User: The target is the GntR-type helix-turn-helix domain of Bacillus subtilis YdeF: KPIYKALAGQLEQDILNGVLLPGTKLPPQRELADYLDLNVSTISKAFKVCELKGLLSATVGSGTFVSYD

The starting binder is a nanobody: QVQLVESGGGLVQPGGSLRLSCAASGRISVLSRMNWVRQPPGKGLEWVSGINVINDRTVYADSVEGRFTIIRDNDKKMVYLQMTSLKTEDTAVYYCAKDDIVSGRGRFEFDSEGQGTQVTVSS

The two are predicted to dock like this:
Amino acid sequence: KPIYKALAGQLEQDILNGVLLPGTKLPPQRELADYLDLNVSTISKAFKVCELKGLLSATVGSGTFVSYD
Amino acid sequence: QVQLVESGGGLVQPGGSLRLSCAASGRISVLSRMNWVRQPPGKGLEWVSGINVINDRTVYADSVEGRFTIIRDNDKKMVYLQMTSLKTEDTAVYYCAKDDIVSGRGRFEFDSEGQGTQVTVSS
């Protein structure tokens, strides 16, 4: 199973279970990749999956935030 | 919040082996690193080892590299520290600790930690 799908799935669960709260600002993708020792493309793909599900929102110049209804 | 419970400590002779266990009460974020830290008698906390939840990448303090192995069992929500070639200077209370980058804490600033388990290496 691709690592980015595992990351996206677990991010979704973190958000739905309240481990990551709405409004939380995620670190820049490069910093997160360095911290987790992953390729930045893996982080990017995982973030995109979560964005398409409405779990994350990204604003150019402002960053990526946890969002959900 | 996650509660962490350590076990497996004890009295062991130099050169011996011991395996510590850490049980987590609930879900650990994929953005987390699980760690072992220790406090030798009369001294401050010393980071020992860490493992990233997402990919099981491990890191070790120089003083334990080659002798200790950190292992994570996702299905059982367990983290272990397999210790071999133990030395008297490994005597300490060992704590299981969690950090993550989202909390804004540094590598050695933990947002959850257990009560500790005593390891005594004595000849």
């Amino acid at each position: 199973k691709p690592i980015y799908k595992a990351l996206a799935g677990q991010l979704e669960q973190d958000i739905l279970n309240g481990v990551l709260l709405p409004g939380t600002k995620l670190p820049p993708q490069r910093e997160l990749a360095d911290y987790l020792d992953l390729n930045v493309s893996t982080i990017s793909k995982a973030f995109k999956v979560c964005e398409l599900k409405g779990l994350l929102s990204a604003t150019v110049g402002s960053g990526t935030f946890v969002s959900y209804d | 919040q996650v509660q962490l419970v350590e076990s497996g400590g004890g009295l062991v002779q130099p050169g011996g082996s011991l395996r510590l266990s850490c049980a987590a009460s609930g879900r650990i974020s994929v953005l987390s690193r699980m760690n072992w830290v220790r406090q030798p008698p009369g001294k401050g906390l010393e980071w020992v080892s860490g493992i990233n939840v997402i990919n099981d990448r491990t890191v070790y303090a120089d003083s334990v590299e080659g002798r200790f192995t950190i292992i994570r069992d996702n299905d059982k929500k367990m983290v272990y520290l397999q210790m071999t070639s133990l030395k008297t200077e490994d005597t300490a209370v060992y704590y299981c600790a969690k950090d993550d980058i989202v909390s804004g804490r540094g590598r050695f600033e933990f947002d959850s930690e257990g009560q500790g388990t005593q390891v005594t290496v004595s000849s």

Where do they meet?

Expert: The nanobody covers a largely helical, hydrophobic target surface including Leu7, Leu11, Leu32, Tyr35 and Leu36, flanked by acidic Asp14 and Asp37. Numbering is sequential along each chain, with no antibody scheme. All structures and binding effects here are computed predictions, not experimental observations.

User: What happens on changing binder Arg33 to Ile?

Expert: Arg33 lies against target Tyr35 and hydrogen-bonds to its backbone. The change is expected to leave affinity about the same, so the starting design remains the running best. The mutant cannot be placed reliably, leaving its contacts unknown.

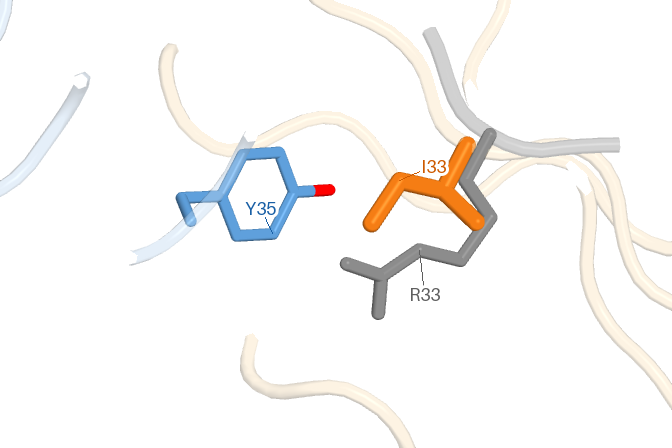
Arg33 to Ile beside target Tyr35, with the old side chain gray, the new one orange and target residues blue. Throughout, dashed lines are the polar contacts of just the one model drawn; only those that persist from model to model count as bonds in the text.

User: And binder Ser103 to Tyr?

Expert: Ser103 has no consistent target contact. This mutant is expected to enhance affinity slightly and becomes the running best. The tyrosine touches target Leu20 and Thr24, hydrogen-bonding to Thr24 and the backbones of Val19 and Leu21. It probably reaches a loop that serine is too short to engage.

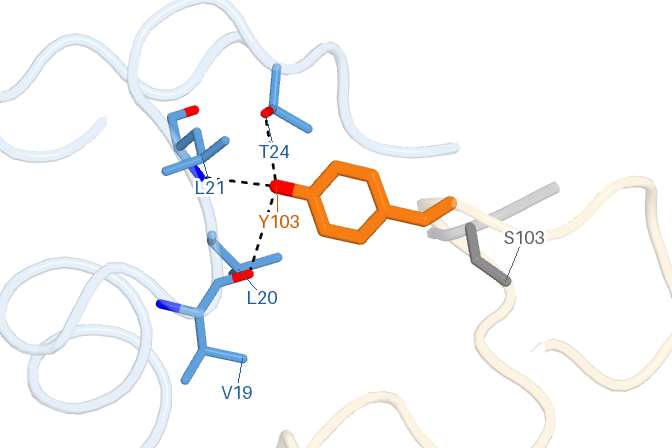
Ser103 to Tyr, with target Val19, Leu20, Leu21 and Thr24.

User: What about binder Val30 to Trp with Ile54 to Tyr?

Expert: Val30 touches target Leu7, Gln10 and Leu11, and its backbone hydrogen-bonds to Asp14; Ile54 meets target Leu7, Leu36 and Leu38. The pair is expected to reduce affinity and is dropped. No dependable binding arrangement emerges. Crowding is plausible, but neither ring can be blamed individually.

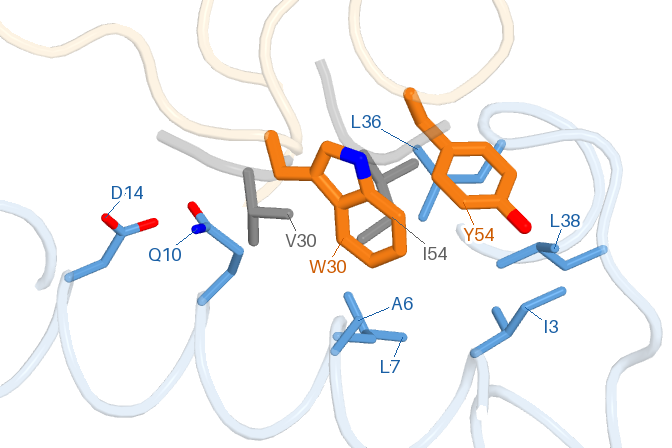
Val30 to Trp and Ile54 to Tyr, with target residues including Leu7, Gln10 and Leu36.

User: How does binder Tyr103 to Val fare?

Expert: Tyr103 engages the target loop from Val19 to Thr24. Predicted affinity hardly moves, and tyrosine stays. Valine touches only target Thr24, while binder Phe108 gains contact with target Pro27. The tyrosine's hydrogen bonds therefore seem to contribute little.

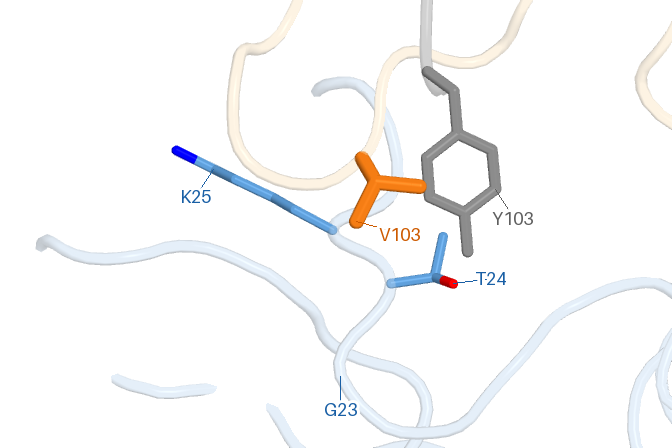
Tyr103 to Val near target Gly23, Thr24 and Lys25, with the old binder overlaid on the new pose.

User: And binder Arg57 to Lys with Ile101 to Val?

Expert: Arg57 forms a salt bridge with target Asp37, and Ile101 rests against target Pro27, Glu31 and Tyr35. Affinity is expected to stay similar, so neither change is kept. Lysine preserves the bridge, and valine trades target Glu31 for Leu32. Both conserve the original chemistry, which may explain the tolerance.

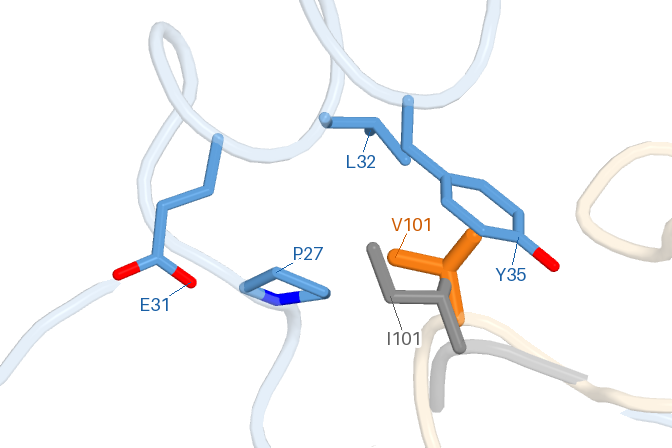
Ile101 to Val, with target Pro27, Glu31, Leu32 and Tyr35.

User: What does binder Ile54 to Phe do?

Expert: Ile54 sits among target Leu7, Leu36 and Leu38. Phenylalanine is expected to enhance affinity and joins the running best. Its ring contacts target Ile3, Ala6, Leu7, Gln10 and Leu38, so broader coverage of this mostly nonpolar patch may help in this design.

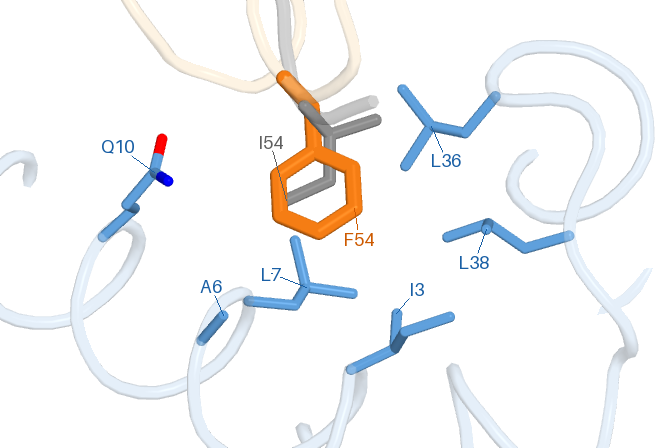
Ile54 to Phe, with target Ile3, Ala6, Leu7, Gln10, Leu36 and Leu38.

User: What about binder Arg57 to Lys alone?

Expert: Arg57 pairs with target Asp37. No appreciable affinity change is expected, and the running best stands. Lysine forms the same salt bridge, suggesting that either positive side chain serves.

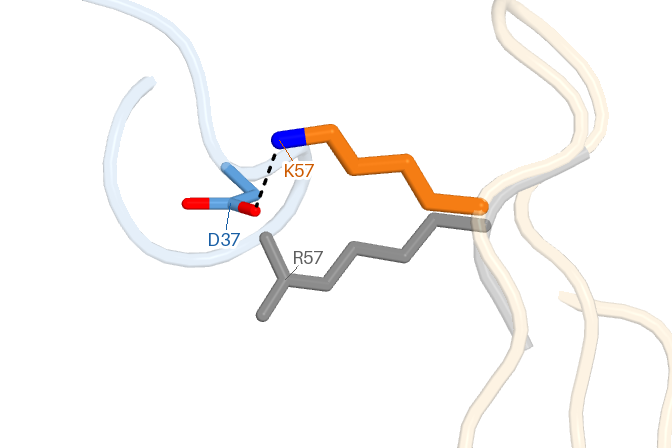
Arg57 to Lys beside target Asp37.

User: And binder Asp56 to Gly together with Arg57 to Lys?

Expert: Asp56 has no lasting target contact, while Arg57 bridges to target Asp37. Together the changes are expected to enhance affinity, and both carry forward. Lysine keeps the bridge, and glycine gains no steady contact. Since lysine alone is neutral, glycine probably makes the difference. Its contacts cannot explain why, but it may relax the binder loop or remove repulsion near target Asp37.

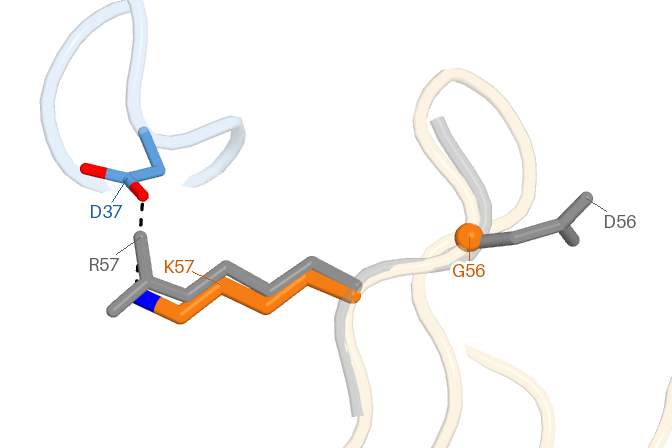
Asp56 to Gly and Arg57 to Lys, with target Asp37.

User: How about binder Tyr103 to Asp?

Expert: Tyr103 contacts target Leu20, Leu21 and Thr24. Aspartate is expected to reduce affinity, so tyrosine remains. The new residue only grazes target Lys25, and binder Arg27 loses some contacts. A short, charged side chain may suit this partly nonpolar spot less than tyrosine or valine does.

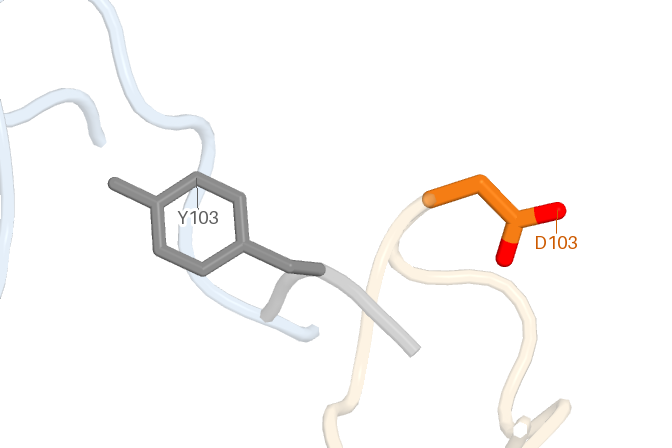
Tyr103 to Asp, with the old binder overlaid on the new pose and no target residue near enough to draw.

User: What follows from binder Ser32 to Met with Val102 to Asp?

Expert: Ser32 brushes target Tyr35, and Val102 lies against target Leu20 and Pro27. Expected affinity is essentially unchanged, and the pair is not adopted. Methionine lightly touches target Leu20 and Leu36, while aspartate skims Thr24 and Lys25. Gains elsewhere, such as binder Leu31 meeting target Leu26, may offset the lost packing.

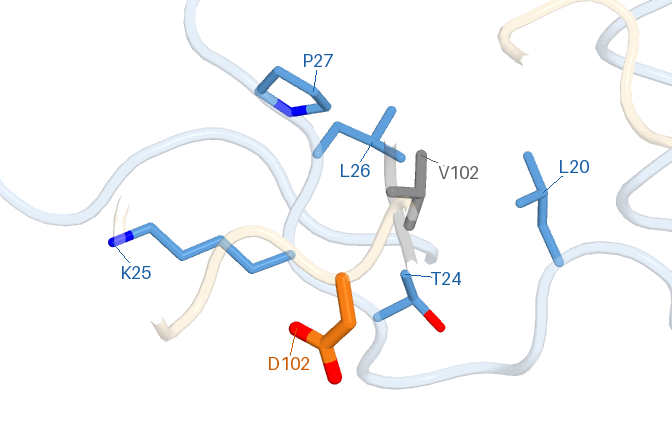
Val102 to Asp, with target Leu20, Thr24, Lys25, Leu26 and Pro27.

User: And binder Ser29 to Arg with Leu31 to Glu?

Expert: Ser29 hydrogen-bonds to target Asp14, and Leu31 nestles against target Leu11 and Leu32. This mutant is expected to reduce affinity greatly and is discarded. Its position on the target is uncertain. Burying glutamate among leucines could be costly, as could fitting arginine into a serine's space, but the effects cannot be separated.

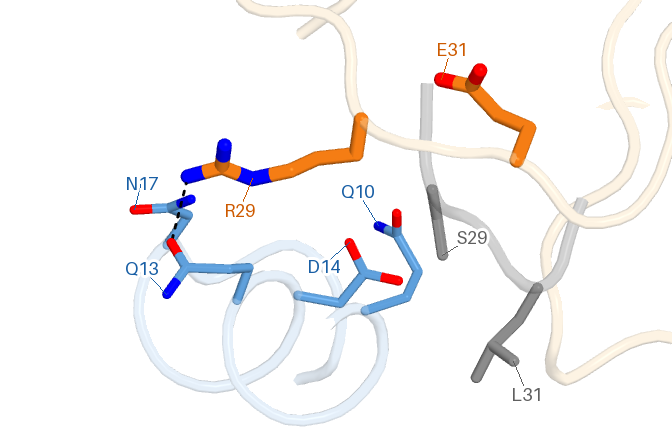
Ser29 to Arg and Leu31 to Glu near target Gln10, Gln13, Asp14 and Asn17, with the old binder overlaid on the new pose.

User: What about binder Asn55 to Arg?

Expert: Asn55 hydrogen-bonds to the backbone of target Leu36. Affinity is predicted to hold roughly level, so the running best is unchanged. Arginine touches target Ile3 instead, perhaps exchanging one modest interaction for another.

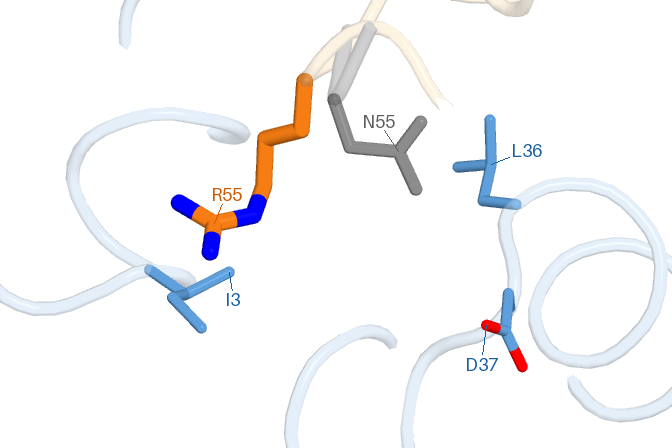
Asn55 to Arg, with target Ile3, Leu36 and Asp37.

User: How does binder Arg27 to Phe fare?

Expert: Arg27 forms a salt bridge with target Asp14, hydrogen-bonds to Gln10 and lies along Gln13, Asn17 and Val19. Replacing it is expected to reduce affinity sharply, so arginine stays. Phenylalanine makes only glancing contact with target Val19, probably because this polar patch calls for charge and hydrogen-bond donors that the ring lacks.

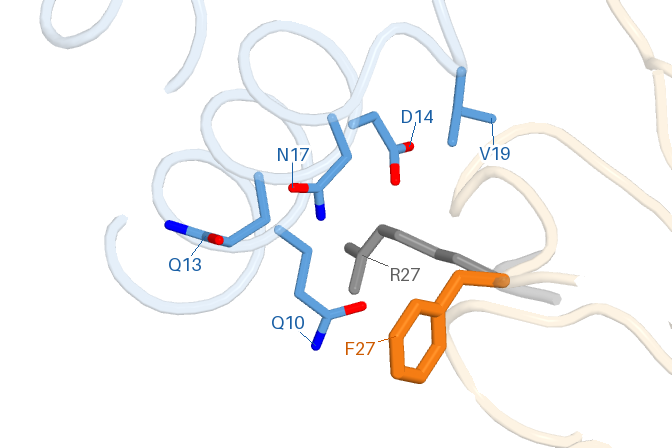
Arg27 to Phe, with target Gln10, Gln13, Asp14, Asn17 and Val19.

User: And binder Val102 to Lys with Tyr103 to Trp?

Expert: Val102 touches target Leu20 and Pro27; Tyr103 engages target Leu20, Leu21 and Thr24. The combination is expected to reduce affinity and is set aside. Lysine scarcely reaches target Thr24 and Lys25, while tryptophan moves to Tyr35. Losing the fit against the target loop may be responsible, though neither change is isolated.

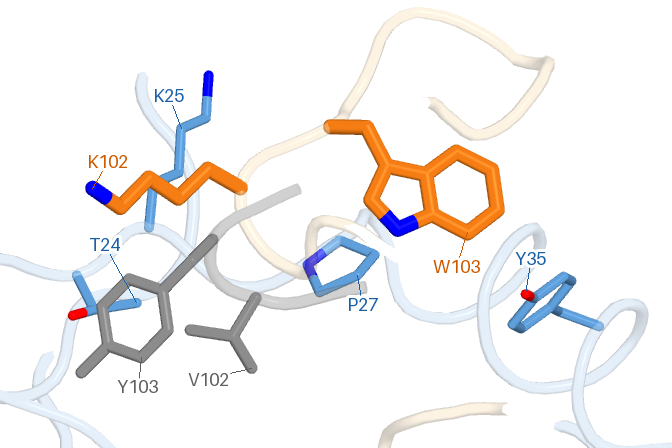
Val102 to Lys and Tyr103 to Trp near target Thr24, Lys25, Pro27 and Tyr35, with the old binder overlaid on the new pose.

User: What does binder Ile101 to Val do alone?

Expert: Ile101 contacts target Pro27, Glu31, Leu32 and Tyr35. Here the change is expected to reduce affinity, and isoleucine is retained. Valine loses target Glu31, and binder Val30 and Leu31 both lose target Leu11. Given its neutral result in the earlier pair, the cost of the shorter side chain seems to depend on the surrounding sequence.

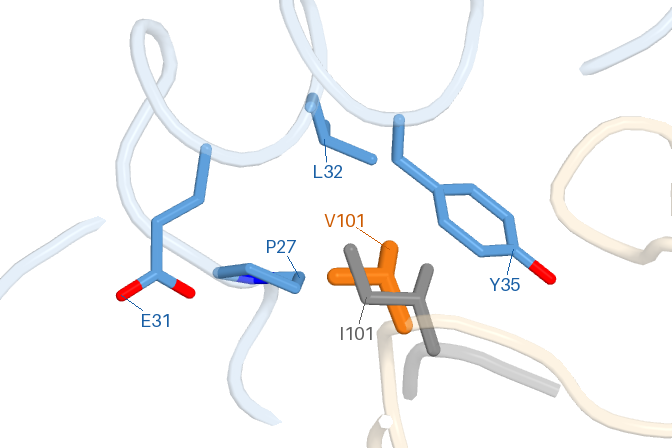
Ile101 to Val among target Pro27, Glu31, Leu32 and Tyr35.

User: And reverting binder Phe54 to Ile?

Expert: Phe54 covers target Ile3, Ala6, Leu7 and Leu38. The reversion is expected to leave affinity much the same, and phenylalanine stays. Isoleucine touches target Leu7 and Leu36, while binder Asn52 regains a hydrogen bond to the latter's backbone. That may compensate, so the ring's earlier advantage appears to depend on context.

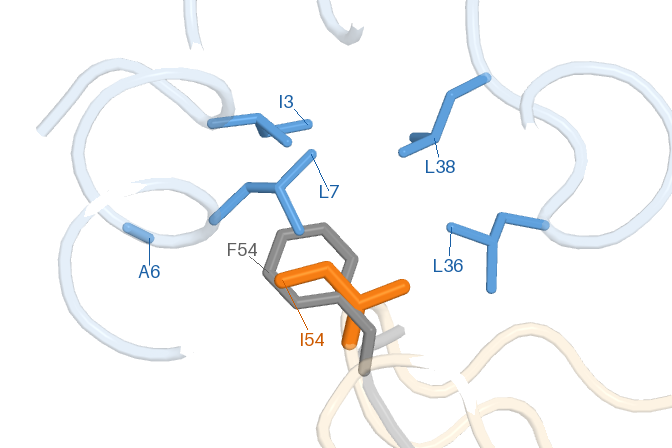
Phe54 to Ile, with target Ile3, Ala6, Leu7, Leu36 and Leu38.

User: What about binder Asn55 to His?

Expert: Asn55 makes a hydrogen bond to the backbone of target Leu36. Histidine is expected to enhance affinity slightly and enters the running best. It keeps that bond and also leans against target Leu38, a little extra packing that plausibly explains the gain.

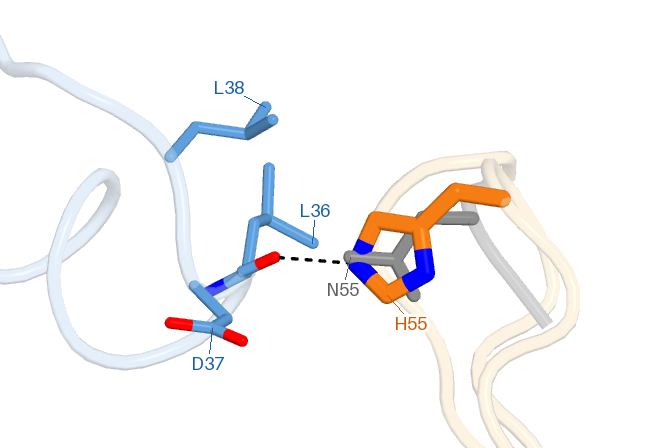
Asn55 to His, with target Leu36, Asp37 and Leu38.

User: Which design is best overall?

Expert: It carries Ile54 to Phe, Asn55 to His, Asp56 to Gly, Arg57 to Lys and Ser103 to Tyr. Together these are expected to enhance affinity greatly over the start, although confidence in the modelled interface is moderate.

Its sequence is: QVQLVESGGGLVQPGGSLRLSCAASGRISVLSRMNWVRQPPGKGLEWVSGINVFHGKTVYADSVEGRFTIIRDNDKKMVYLQMTSLKTEDTAVYYCAKDDIVYGRGRFEFDSEGQGTQVTVSS

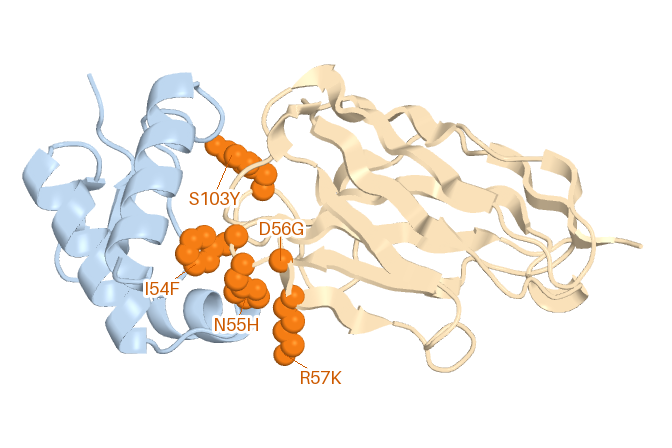
The final complex, with the target pale blue, the binder pale orange and side chains that differ from the start as orange spheres.

User: What does this target want from a binder?

Expert: The predictions favor a hydrophobic center with positive charges at its edges. Binder Val30, Leu31 and Ile101 cover target Leu7, Leu11, Leu32 and Tyr35. Binder Arg27, facing target Asp14, has the clearest individual support, while either lysine or arginine at binder position 57 pairs with target Asp37.

Elsewhere on the binder, they favor a hydrophobic residue at 54, where phenylalanine matches or beats isoleucine, and glycine at 56. Histidine at 55 and tyrosine at 103 add small predicted gains, though valine does about as well at 103.

They argue against phenylalanine at binder position 27, aspartate at 103 and, in some backgrounds, valine at 101. Disfavored as pairs are Trp30 with Tyr54, Lys102 with Trp103, and especially Arg29 with Glu31, which brings charges into and beside the binder's hydrophobic center.